Q: How does an antibody grip a site made of two short helical stretches, a strand and a loop rich in threonine, proline and glycine? Such a surface mixes polar groups, which give up water at a cost, with small nonpolar patches. The target is a PaaI family thioesterase from Ferrovibrio sp.

Target: MDGLSFLRHLLDSGTTPPGIGHTLDFSLQAVDAGSVTLTARPSKAHYNPLGTVHGGYAATVLDGAMALALHSTLPAGQGYTTTALTIHYTRPMTAESAPLRAIGKLVQRGGRAASATAELFDAEGRLCAHGSSALMIFDIPAAKA

Starting antibody Fv: VH: EVQLVESGGGLIQPGGSLRLSCAASGLSIYTNPMHWVRQAPGKGLEWVSVLLRSGKIKYADSVKGRFTISRNNSKNTLYLQMNSLRAEDTAIYYCARVQQDGGLSWGQGTLVTVSS VL: DIQMTQSPSSVSASVGDRVTITCRASQGIYWELAWYQQKPGKAPQLLIYAADFLESGVPPRFSGSGSGTDFTLTITSLQPEDFASYYCQQLGYGPRLTFGGGTKVEIK

Here is the predicted structure of the unmutated complex.
């Protein structure tokens, strides 16, 4: 299954892959080729010691949006991994900021490398963070156990 | 909290028609994949139909052409129109929604009995 | 369609016993498997999603494992309220669902 078909299957069926999205309570909201939207609902469990949403939480959601934006353009049998992540924070967030919306977009894809950007908005539509990533593309071995 | 309440079951003769309703609260059926699943007395669970988030519809082969899934978004209600009913359609019919974790949550069910 | 083969069809057990139920898919479904508990006269209730994640409120004596084609539900210390029927279910590729045939857990 190619990446766009796979992500659309997850969206249409309501199925969520096991992993960090369950732990941090974020999931796919929309997908097109090269563009994804995630929704996220942080809680006090995701706070830093000073009582706001941890910067690492926001970074994780943005990283996910950028990686899935790439995934949505890949053929079956290809994988990817993030090699660099840069995040800029513009507004503090709390649980009251939820639902958050992250929009990831593929900027460029070569044969083995890609770059992407993403923006994170609070429930009032205010920009809270944004970032960019570099990613590597590789072939998945056929005999995966 | 999400609640699903099925209704419209009853006794019907073979060849008859019946419409089931599933009233939802605590979620929008427009944005959630919705399923019908049935269970014949003393038997296991059998999937019947789905209305996907995209609006795509699928049916089990055993009901295709006879059953129609639909919704009324303003009433937040899912429907199953059952035509040309057969004895083997006798079952408790559940509506179920897909949770964000991918599992199903179920209504209480409504009994449909098809007999002469 | 993906067929789900669930075994055993029934098991007799005592309170405190360890019970293991298996489910095999006819083709790979990755992690897209759920487990349900159904008590007589009641609707099924979700126990496990994504093969091994516990639904909120489910006691930790329940656990799921497996991926691909072979999946297991384990009850580590059976309690009186656990006597019920159990079903696996896949949400595989495409929108169709299929359920295992069920396992009835009965008092020995």
């Amino acid at each position: 299954m190619d990446g766009l078909s796979f992500l659309r299957h997850l969206l249409d069926s309501g199925t969520t892959p096991p992993g960090i999205g369950h732990t941090l309570d974020f999931s796919l909201q929309a997908v097109d080729a090269g563009s994804v939207t995630l929704t996220a609902r942080p809680s006090k469990a995701h706070y830093n010691p000073l009582g706001t949403v941890h910067g690492g939480y926001a970074a994780t959601v943005l990283d996910g949006a950028m990686a899935l934006a790439l995934h949505s353009t890949l053929p079956a049998g290809q994988g990817y991994t993030t090699t660099a992540l840069t995040i800029h924070y513009t507004r503090p967030m709390t649980a009251e900021s939820a639902p958050l919306r992250a929009i990831g977009k593929l900027v460029q894809r070569g044969g083995r490398a890609a770059s992407a950007t993403a923006e994170l908005f609070d429930a009032e539509g205010r920009l809270c963070a944004h970032g960019s990533s570099a990613l590597m593309i590789f072939d998945i071995p056929a005999a995966k156990a | 909290e999400v609640q699903l309440v099925e209704s419209g079951g009853g006794l019907i003769q073979p060849g008859g028609s019946l419409r089931l309703s599933c009233a939802a609260s605590g979620l929008s059926i427009y944005t959630n994949p919705m399923h019908w699943v049935r269970q014949a007395p003393g038997k296991g669970l059998e999937w019947v139909s789905v209305l996907l988030r995209s609006g795509k519809i699928k049916y089990a082969d055993s009901v295709k052409g006879r059953f129609t899934i639909s919704r009324n978004n303003s009433k937040n209600t899912l429907y199953l129109q059952m035509n040309s009913l057969r004895a083997e359609d006798t079952a408790i019919y559940y509506c179920a929604r897909v949770q964000q974790d991918g599992g199903l949550s179920w209504g209480q069910g409504t009994l449909v009995t098809v007999s002469s | 369609d993906i067929q789900m083969t669930q075994s055993p069809s029934s098991v007799s057990a005592s309170v405190g016993d360890r019970v293991t139920i298996t489910c095999r898919a006819s083709q790979g479904i990755y992690w897209e498997l759920a487990w349900y508990q159904q008590k007589p006269g009641k609707a099924p209730q979700l126990l496990i999603y994504a093969a091994d994640f516990l639904e909120s409120g489910v006691p930790p004596r329940f656990s799921g494992s497996g991926s691909g084609t072979d999946f297991t539900l384990t009850i580590t210390s059976l309690q009186p309220e656990d006597f019920a029927s159990y079903y696996c279910q896949q949400l595989g590729y495409g929108p169709r669902l299929t359920f295992g045939g069920g396992t009835k857990v009965e008092i020995k």

A: It has to repay the polar groups with hydrogen bonds while covering the nonpolar ones. All structures and outcomes here are computed by a prediction model, not measured. H: and L: mark the antibody's heavy and light chains, each numbered sequentially, and unprefixed residues belong to the target. Each round tests replacements on the incumbent, the best design so far.

Q: Is it correct to say that H:L52F with L:W31Y is predicted to outperform the starting design?

A: Incorrect; it underperforms. Originally, H:L52 in CDR-H2 rests against D12, and L:W31 in CDR-L1 covers L10 and T15 through P18. Tyrosine offers a smaller ring and phenylalanine needs more room than leucine, but the variant has no reliable pose to show whether either matters.

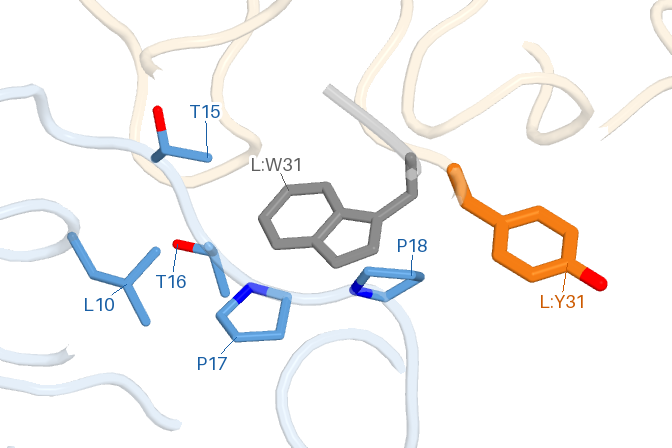
L:W31Y, laid onto the earlier pose near L10 and T15 through P18, with the old side chain gray, the new one orange and target residues blue. Only one of the repeated predictions is pictured each time, with dashes for its possible hydrogen bonds; the text follows the consensus of the predictions, so the two can differ.

Q: Does H:P33T with L:G92I bring about stronger predicted binding?

A: No, binding weakens. H:P33 in CDR-H1 lies against S13 and G14, while L:G92 in CDR-L3 grazes H9. Losing proline's rigidity or glycine's freedom could reshape a loop, though the variant's placement is too uncertain to tell.

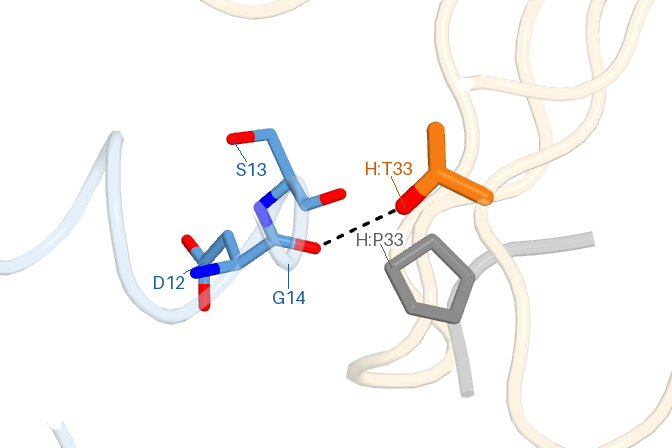
H:P33T beside D12, S13 and G14.

Q: Which direction does the modelled affinity move with H:R53L and H:S54D?

A: Downward. Both original CDR-H2 residues hydrogen-bond to D12, H:R53 through its backbone and H:S54 through backbone and side chain. No dependable pose emerges, but the pair removes a positive charge and adds a negative one beside an aspartate, so repulsion is plausible.

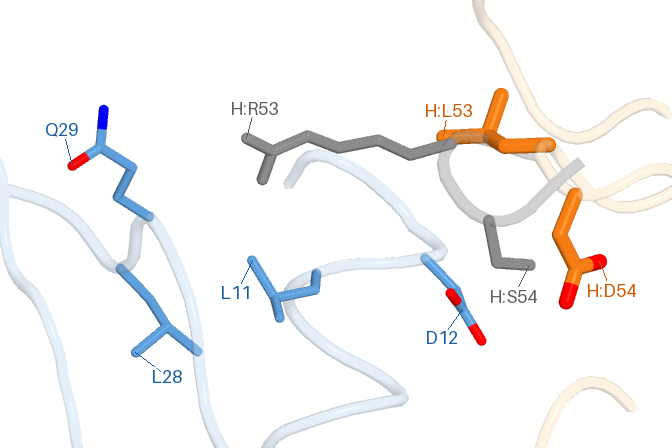
H:R53L and H:S54D with L11, D12, L28 and Q29.

Q: Is H:L52A expected to keep, gain or lose binding?

A: It is likely to lose binding. Alanine trims away most of the side chain that meets D12, and the model no longer places the antibody with confidence. This interface may depend on that packing.

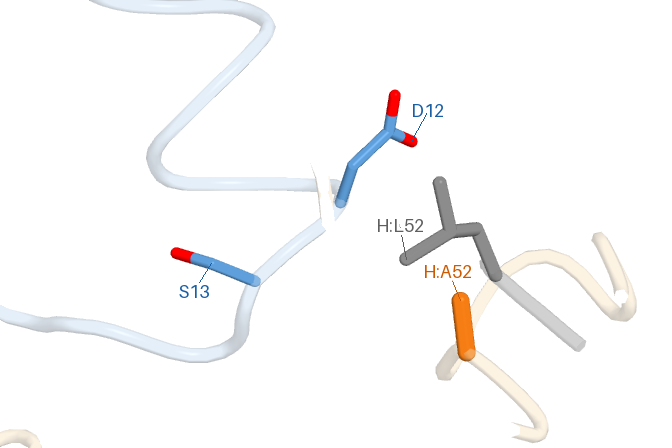
H:L52A near D12 and S13.

Q: Are H:Y30S and H:D101W likely to make the binder stickier?

A: Yes, likely far stickier, and the variant becomes the incumbent. Position H:30 has no stable contact before or after. In CDR-H3, the aspartate has none either, but H:W101 spreads over T16, P18, G21 and H22. A broad ring suits proline and glycine surfaces, making it the probable contributor, although it is not tested alone. Meanwhile L:W31 leaves L10 and T15, and L:E32 loses its hydrogen bond to H9.

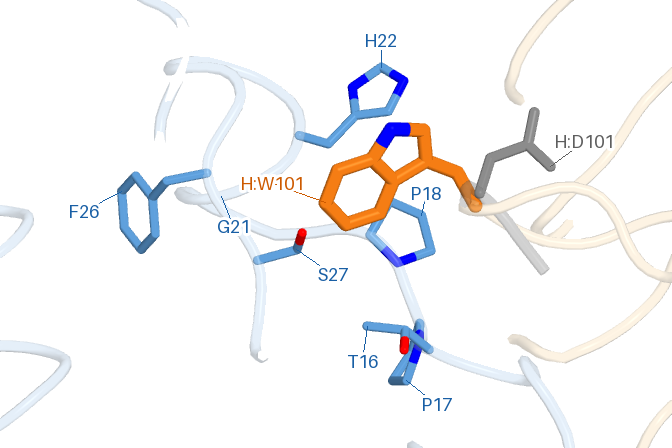
H:D101W among T16, P17, P18, G21, H22, F26 and S27.

Q: How does H:L52A look for predicted binding on this incumbent?

A: Unremarkable, with binding about unchanged, so the leucine stays. It touches D12 and S13, whereas alanine only brushes D12. The backbones of H:Q99, H:Q100 and H:G102 gain hydrogen bonds to T15, perhaps offsetting the lost packing.

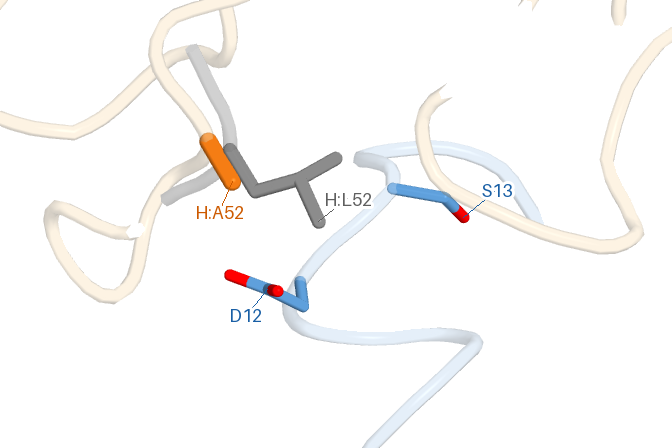
H:L52A alongside D12 and S13.

Q: Would it be correct to expect L:Y49K with L:L91P to outperform the incumbent?

A: Incorrect; it falls far short, with no trustworthy pose. In the incumbent, the framework residue L:Y49 hydrogen-bonds to H22, and L:L91 in CDR-L3 sits against T15. Lysine lacks the ring and hydroxyl, and proline may distort the loop; either could be responsible.

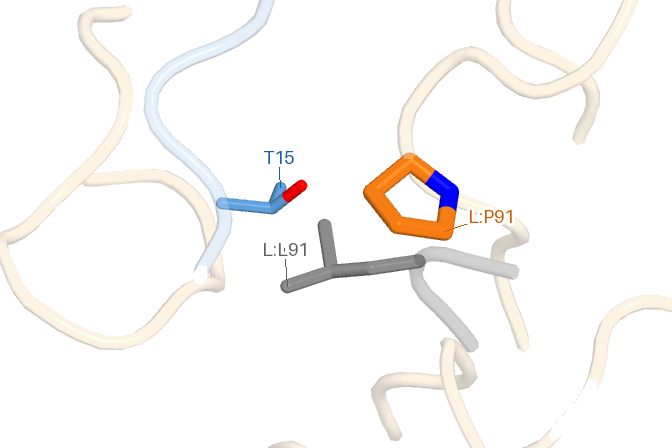
L:L91P next to T15.

Q: Does L:P95L strengthen binding in the model?

A: Yes, stronger binding results, and the leucine is carried forward. The CDR-L3 proline only skims H9, and leucine makes no consistent contact here, so the benefit may be indirect, through a freer loop. The backbones of H:Q99, H:Q100 and H:G102 gain hydrogen bonds to T15, though those also appear in the previous H:L52A variant without a net gain.

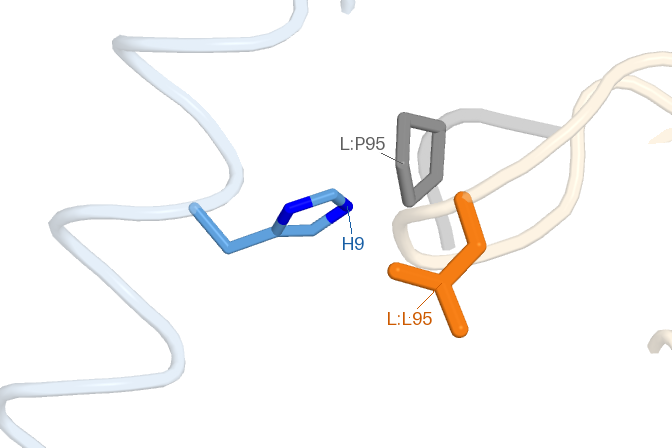
L:P95L near H9.

Q: Which way does predicted affinity move with H:L52K and H:V98L?

A: Sharply downward. H:K52 turns packing against D12 into a salt bridge, and the longer side chain at H:98 in CDR-H3 meets S13 instead of T15. H:P33 loses G14, and H:R53 loses a backbone bond to D12 while gaining a bond to the L11 backbone. The interface seems to shift, and an attractive charge pair does not rescue it.

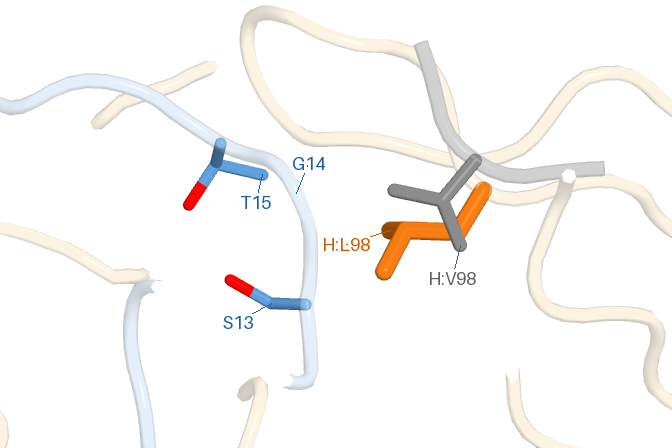
H:V98L with S13, G14 and T15.

Q: With L:L95 in place, is H:L52A expected to keep, gain or lose binding?

A: It is likely to gain, and it joins the incumbent. Alanine still packs against D12, and H:K56 now forms a salt bridge with that aspartate, while H:R53 gives up a backbone bond to it. The smaller side chain may let the lysine approach. The same replacement has now lost, tied and won, so its value evidently depends on the surrounding design.

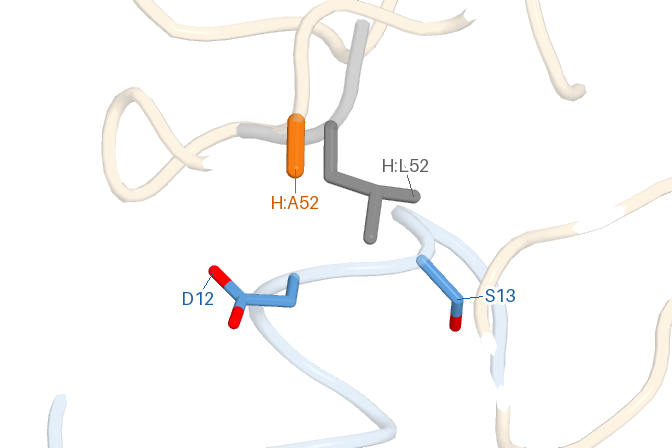
H:L52A by D12 and S13.

Q: Are H:Q100F and L:Y49L likely to make the binder stickier?

A: No, likely much less sticky. H:Q100 hydrogen-bonds to T15, T16 and S27, whereas phenylalanine merely leans on H22. L:Y49 covers P18 and bonds to H22, while leucine holds neither. H:W101 picks up backbone bonds, but trading two polar side chains for nonpolar ones appears to cost more.

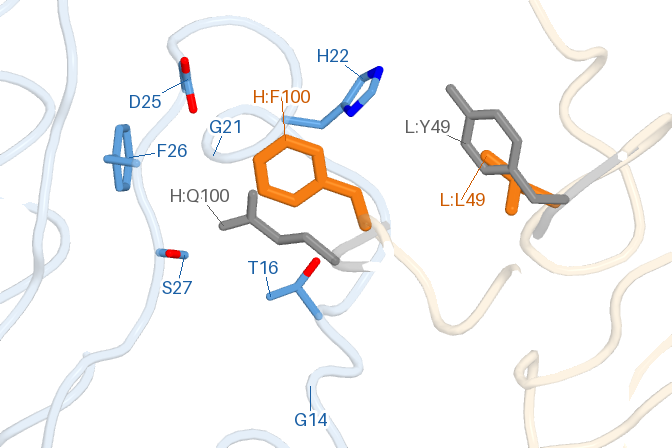
H:Q100F and L:Y49L with G14, T16, G21, H22 and D25 through S27.

Q: How do L:Y30T and L:L95W look in the prediction?

A: Unremarkable; binding is about level and the incumbent stands. Threonine in CDR-L1 loses the tyrosine's contact with F6. L:L95 by now touches D12 and S13, and tryptophan adds H9, while L:Y93 loses its backbone bond to H9. These changes may cancel.

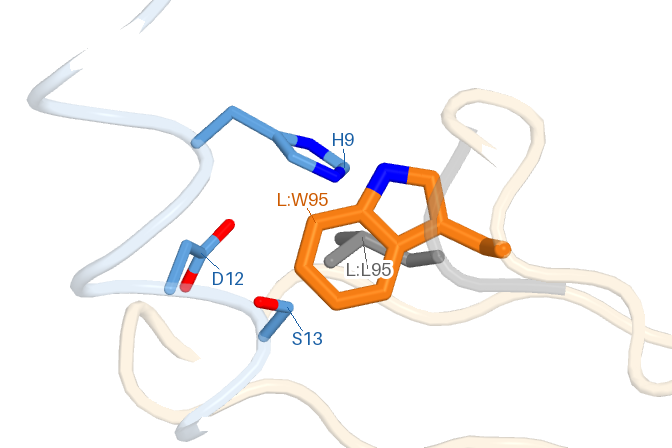
L:L95W against H9, D12 and S13.

Q: Is it correct that L:L91F is predicted to outperform the incumbent?

A: Incorrect; it underperforms. The leucine now rests on S13, but phenylalanine reaches T15. H:V98 loses its packing there, and H:Q99 and H:Q100 lose their backbone bonds to it. The ring probably intrudes where CDR-H3 holds that threonine.

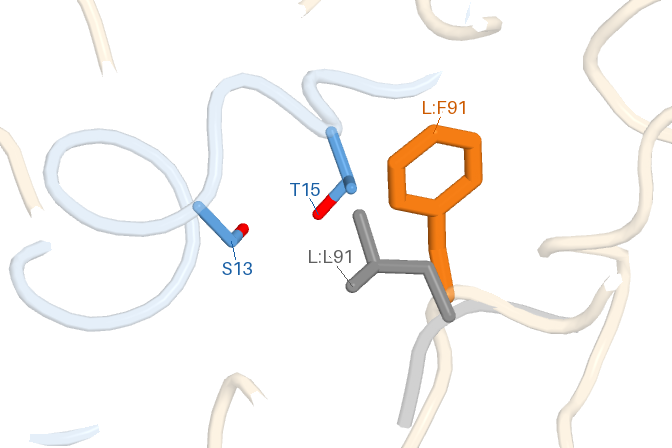
L:L91F near S13 and T15.

Q: Do L:Y30P and L:G94S bring about stronger computed binding?

A: Yes, and both enter the incumbent. L:Y30 gives up F6 and L:G94 its faint touch on H9, with neither new residue making a lasting contact. H:W101 gains packing against F26. Both replacements restrict the backbone and might steady their loops, but the contacts do not clearly explain the gain.

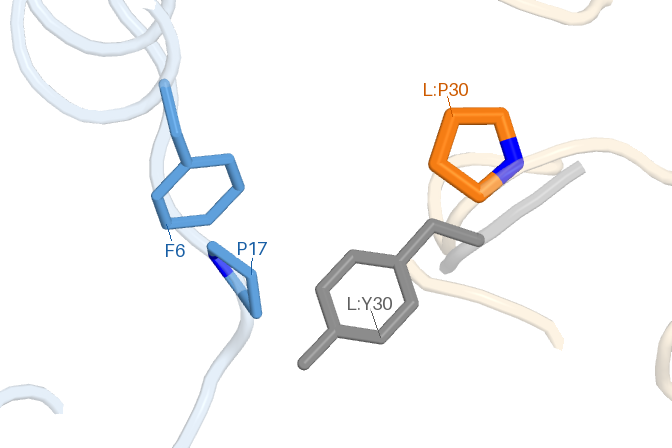
L:Y30P with F6 and P17.

Q: Where does modelled affinity go with L:Y49K and L:L95I?

A: Downward. Lysine abandons the tyrosine's hold on P18 and H22. Isoleucine keeps D12 and S13 but misses H9, which L:L95 reaches in this incumbent. H:V98, H:Q99 and H:Q100 also let go of T15, although L:W31 gains a hydrogen bond to it. Every variant lacking L:Y49 fares worse, which suggests it matters, but each carries a second replacement.

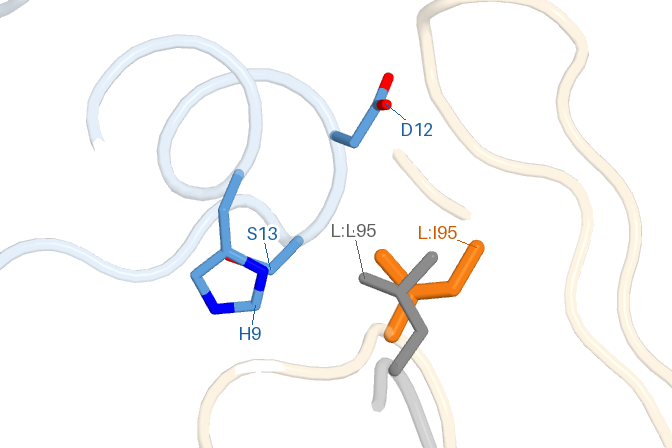
L:L95I beside H9, D12 and S13.

Q: Are H:Q100S and L:W31T expected to keep, gain or lose binding?

A: They are likely to lose a great deal. H:Q100 bonds to T15 and T16, and L:W31 covers T15 through P17; neither shorter residue stays in contact. H:Q99 also loses its bond to T15, and H:W101 leaves P17. The target's loop seems to lose support from both chains at once.

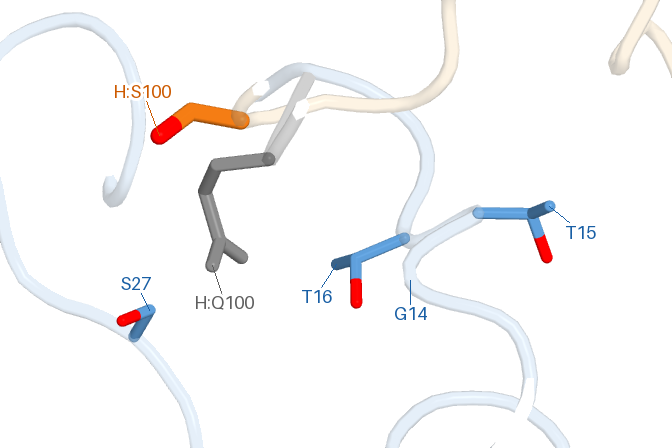
H:Q100S near G14, T15, T16 and S27.

Q: Which design comes out best overall?

A: The one carrying H:Y30S, H:L52A, H:D101W, L:Y30P, L:G94S and L:P95L. It has a confidently modelled interface and is predicted to bind far better than the start.

Final design: VH: EVQLVESGGGLIQPGGSLRLSCAASGLSISTNPMHWVRQAPGKGLEWVSVLARSGKIKYADSVKGRFTISRNNSKNTLYLQMNSLRAEDTAIYYCARVQQWGGLSWGQGTLVTVSS VL: DIQMTQSPSSVSASVGDRVTITCRASQGIPWELAWYQQKPGKAPQLLIYAADFLESGVPPRFSGSGSGTDFTLTITSLQPEDFASYYCQQLGYSLRLTFGGGTKVEIK

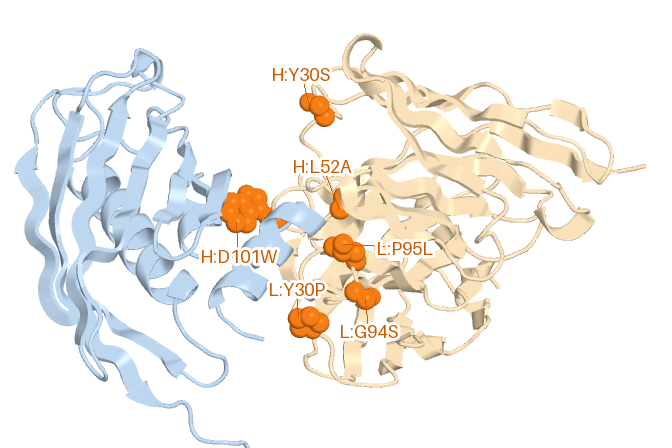
The whole final complex, with the target pale blue, the binder pale orange and side chains that differ from the start as orange spheres.

Q: What does this target want from a binder?

A: The predictions favor a firm hold on the loop from T15 to P18. That means a large aromatic at H:101, reaching on to G21, H22, F26 and S27, with tryptophan at L:31 also covering the loop. Compact H:V98 packs against T15, the backbones of H:Q99, H:Q100 and H:G102 bond to it, and the glutamine at H:100 also bonds to T16. Tyrosine at L:49 supplies a ring for P18 and a hydroxyl for H22.

Around D12, they favor a hydrogen-bond donor at H:54, a positive charge at H:56 and, once the rest is in place, a small residue at H:52. H:P33 and a leucine at L:95 provide packing beside D12 and S13.

They argue against extra bulk at L:91 and, less surely because the replacements come in pairs, against added negative charge near D12, a longer residue at H:98, or giving up H:Q100, L:W31 or L:Y49. A new contact is a poor bargain in these models when CDR-H3 loses its hold on T15.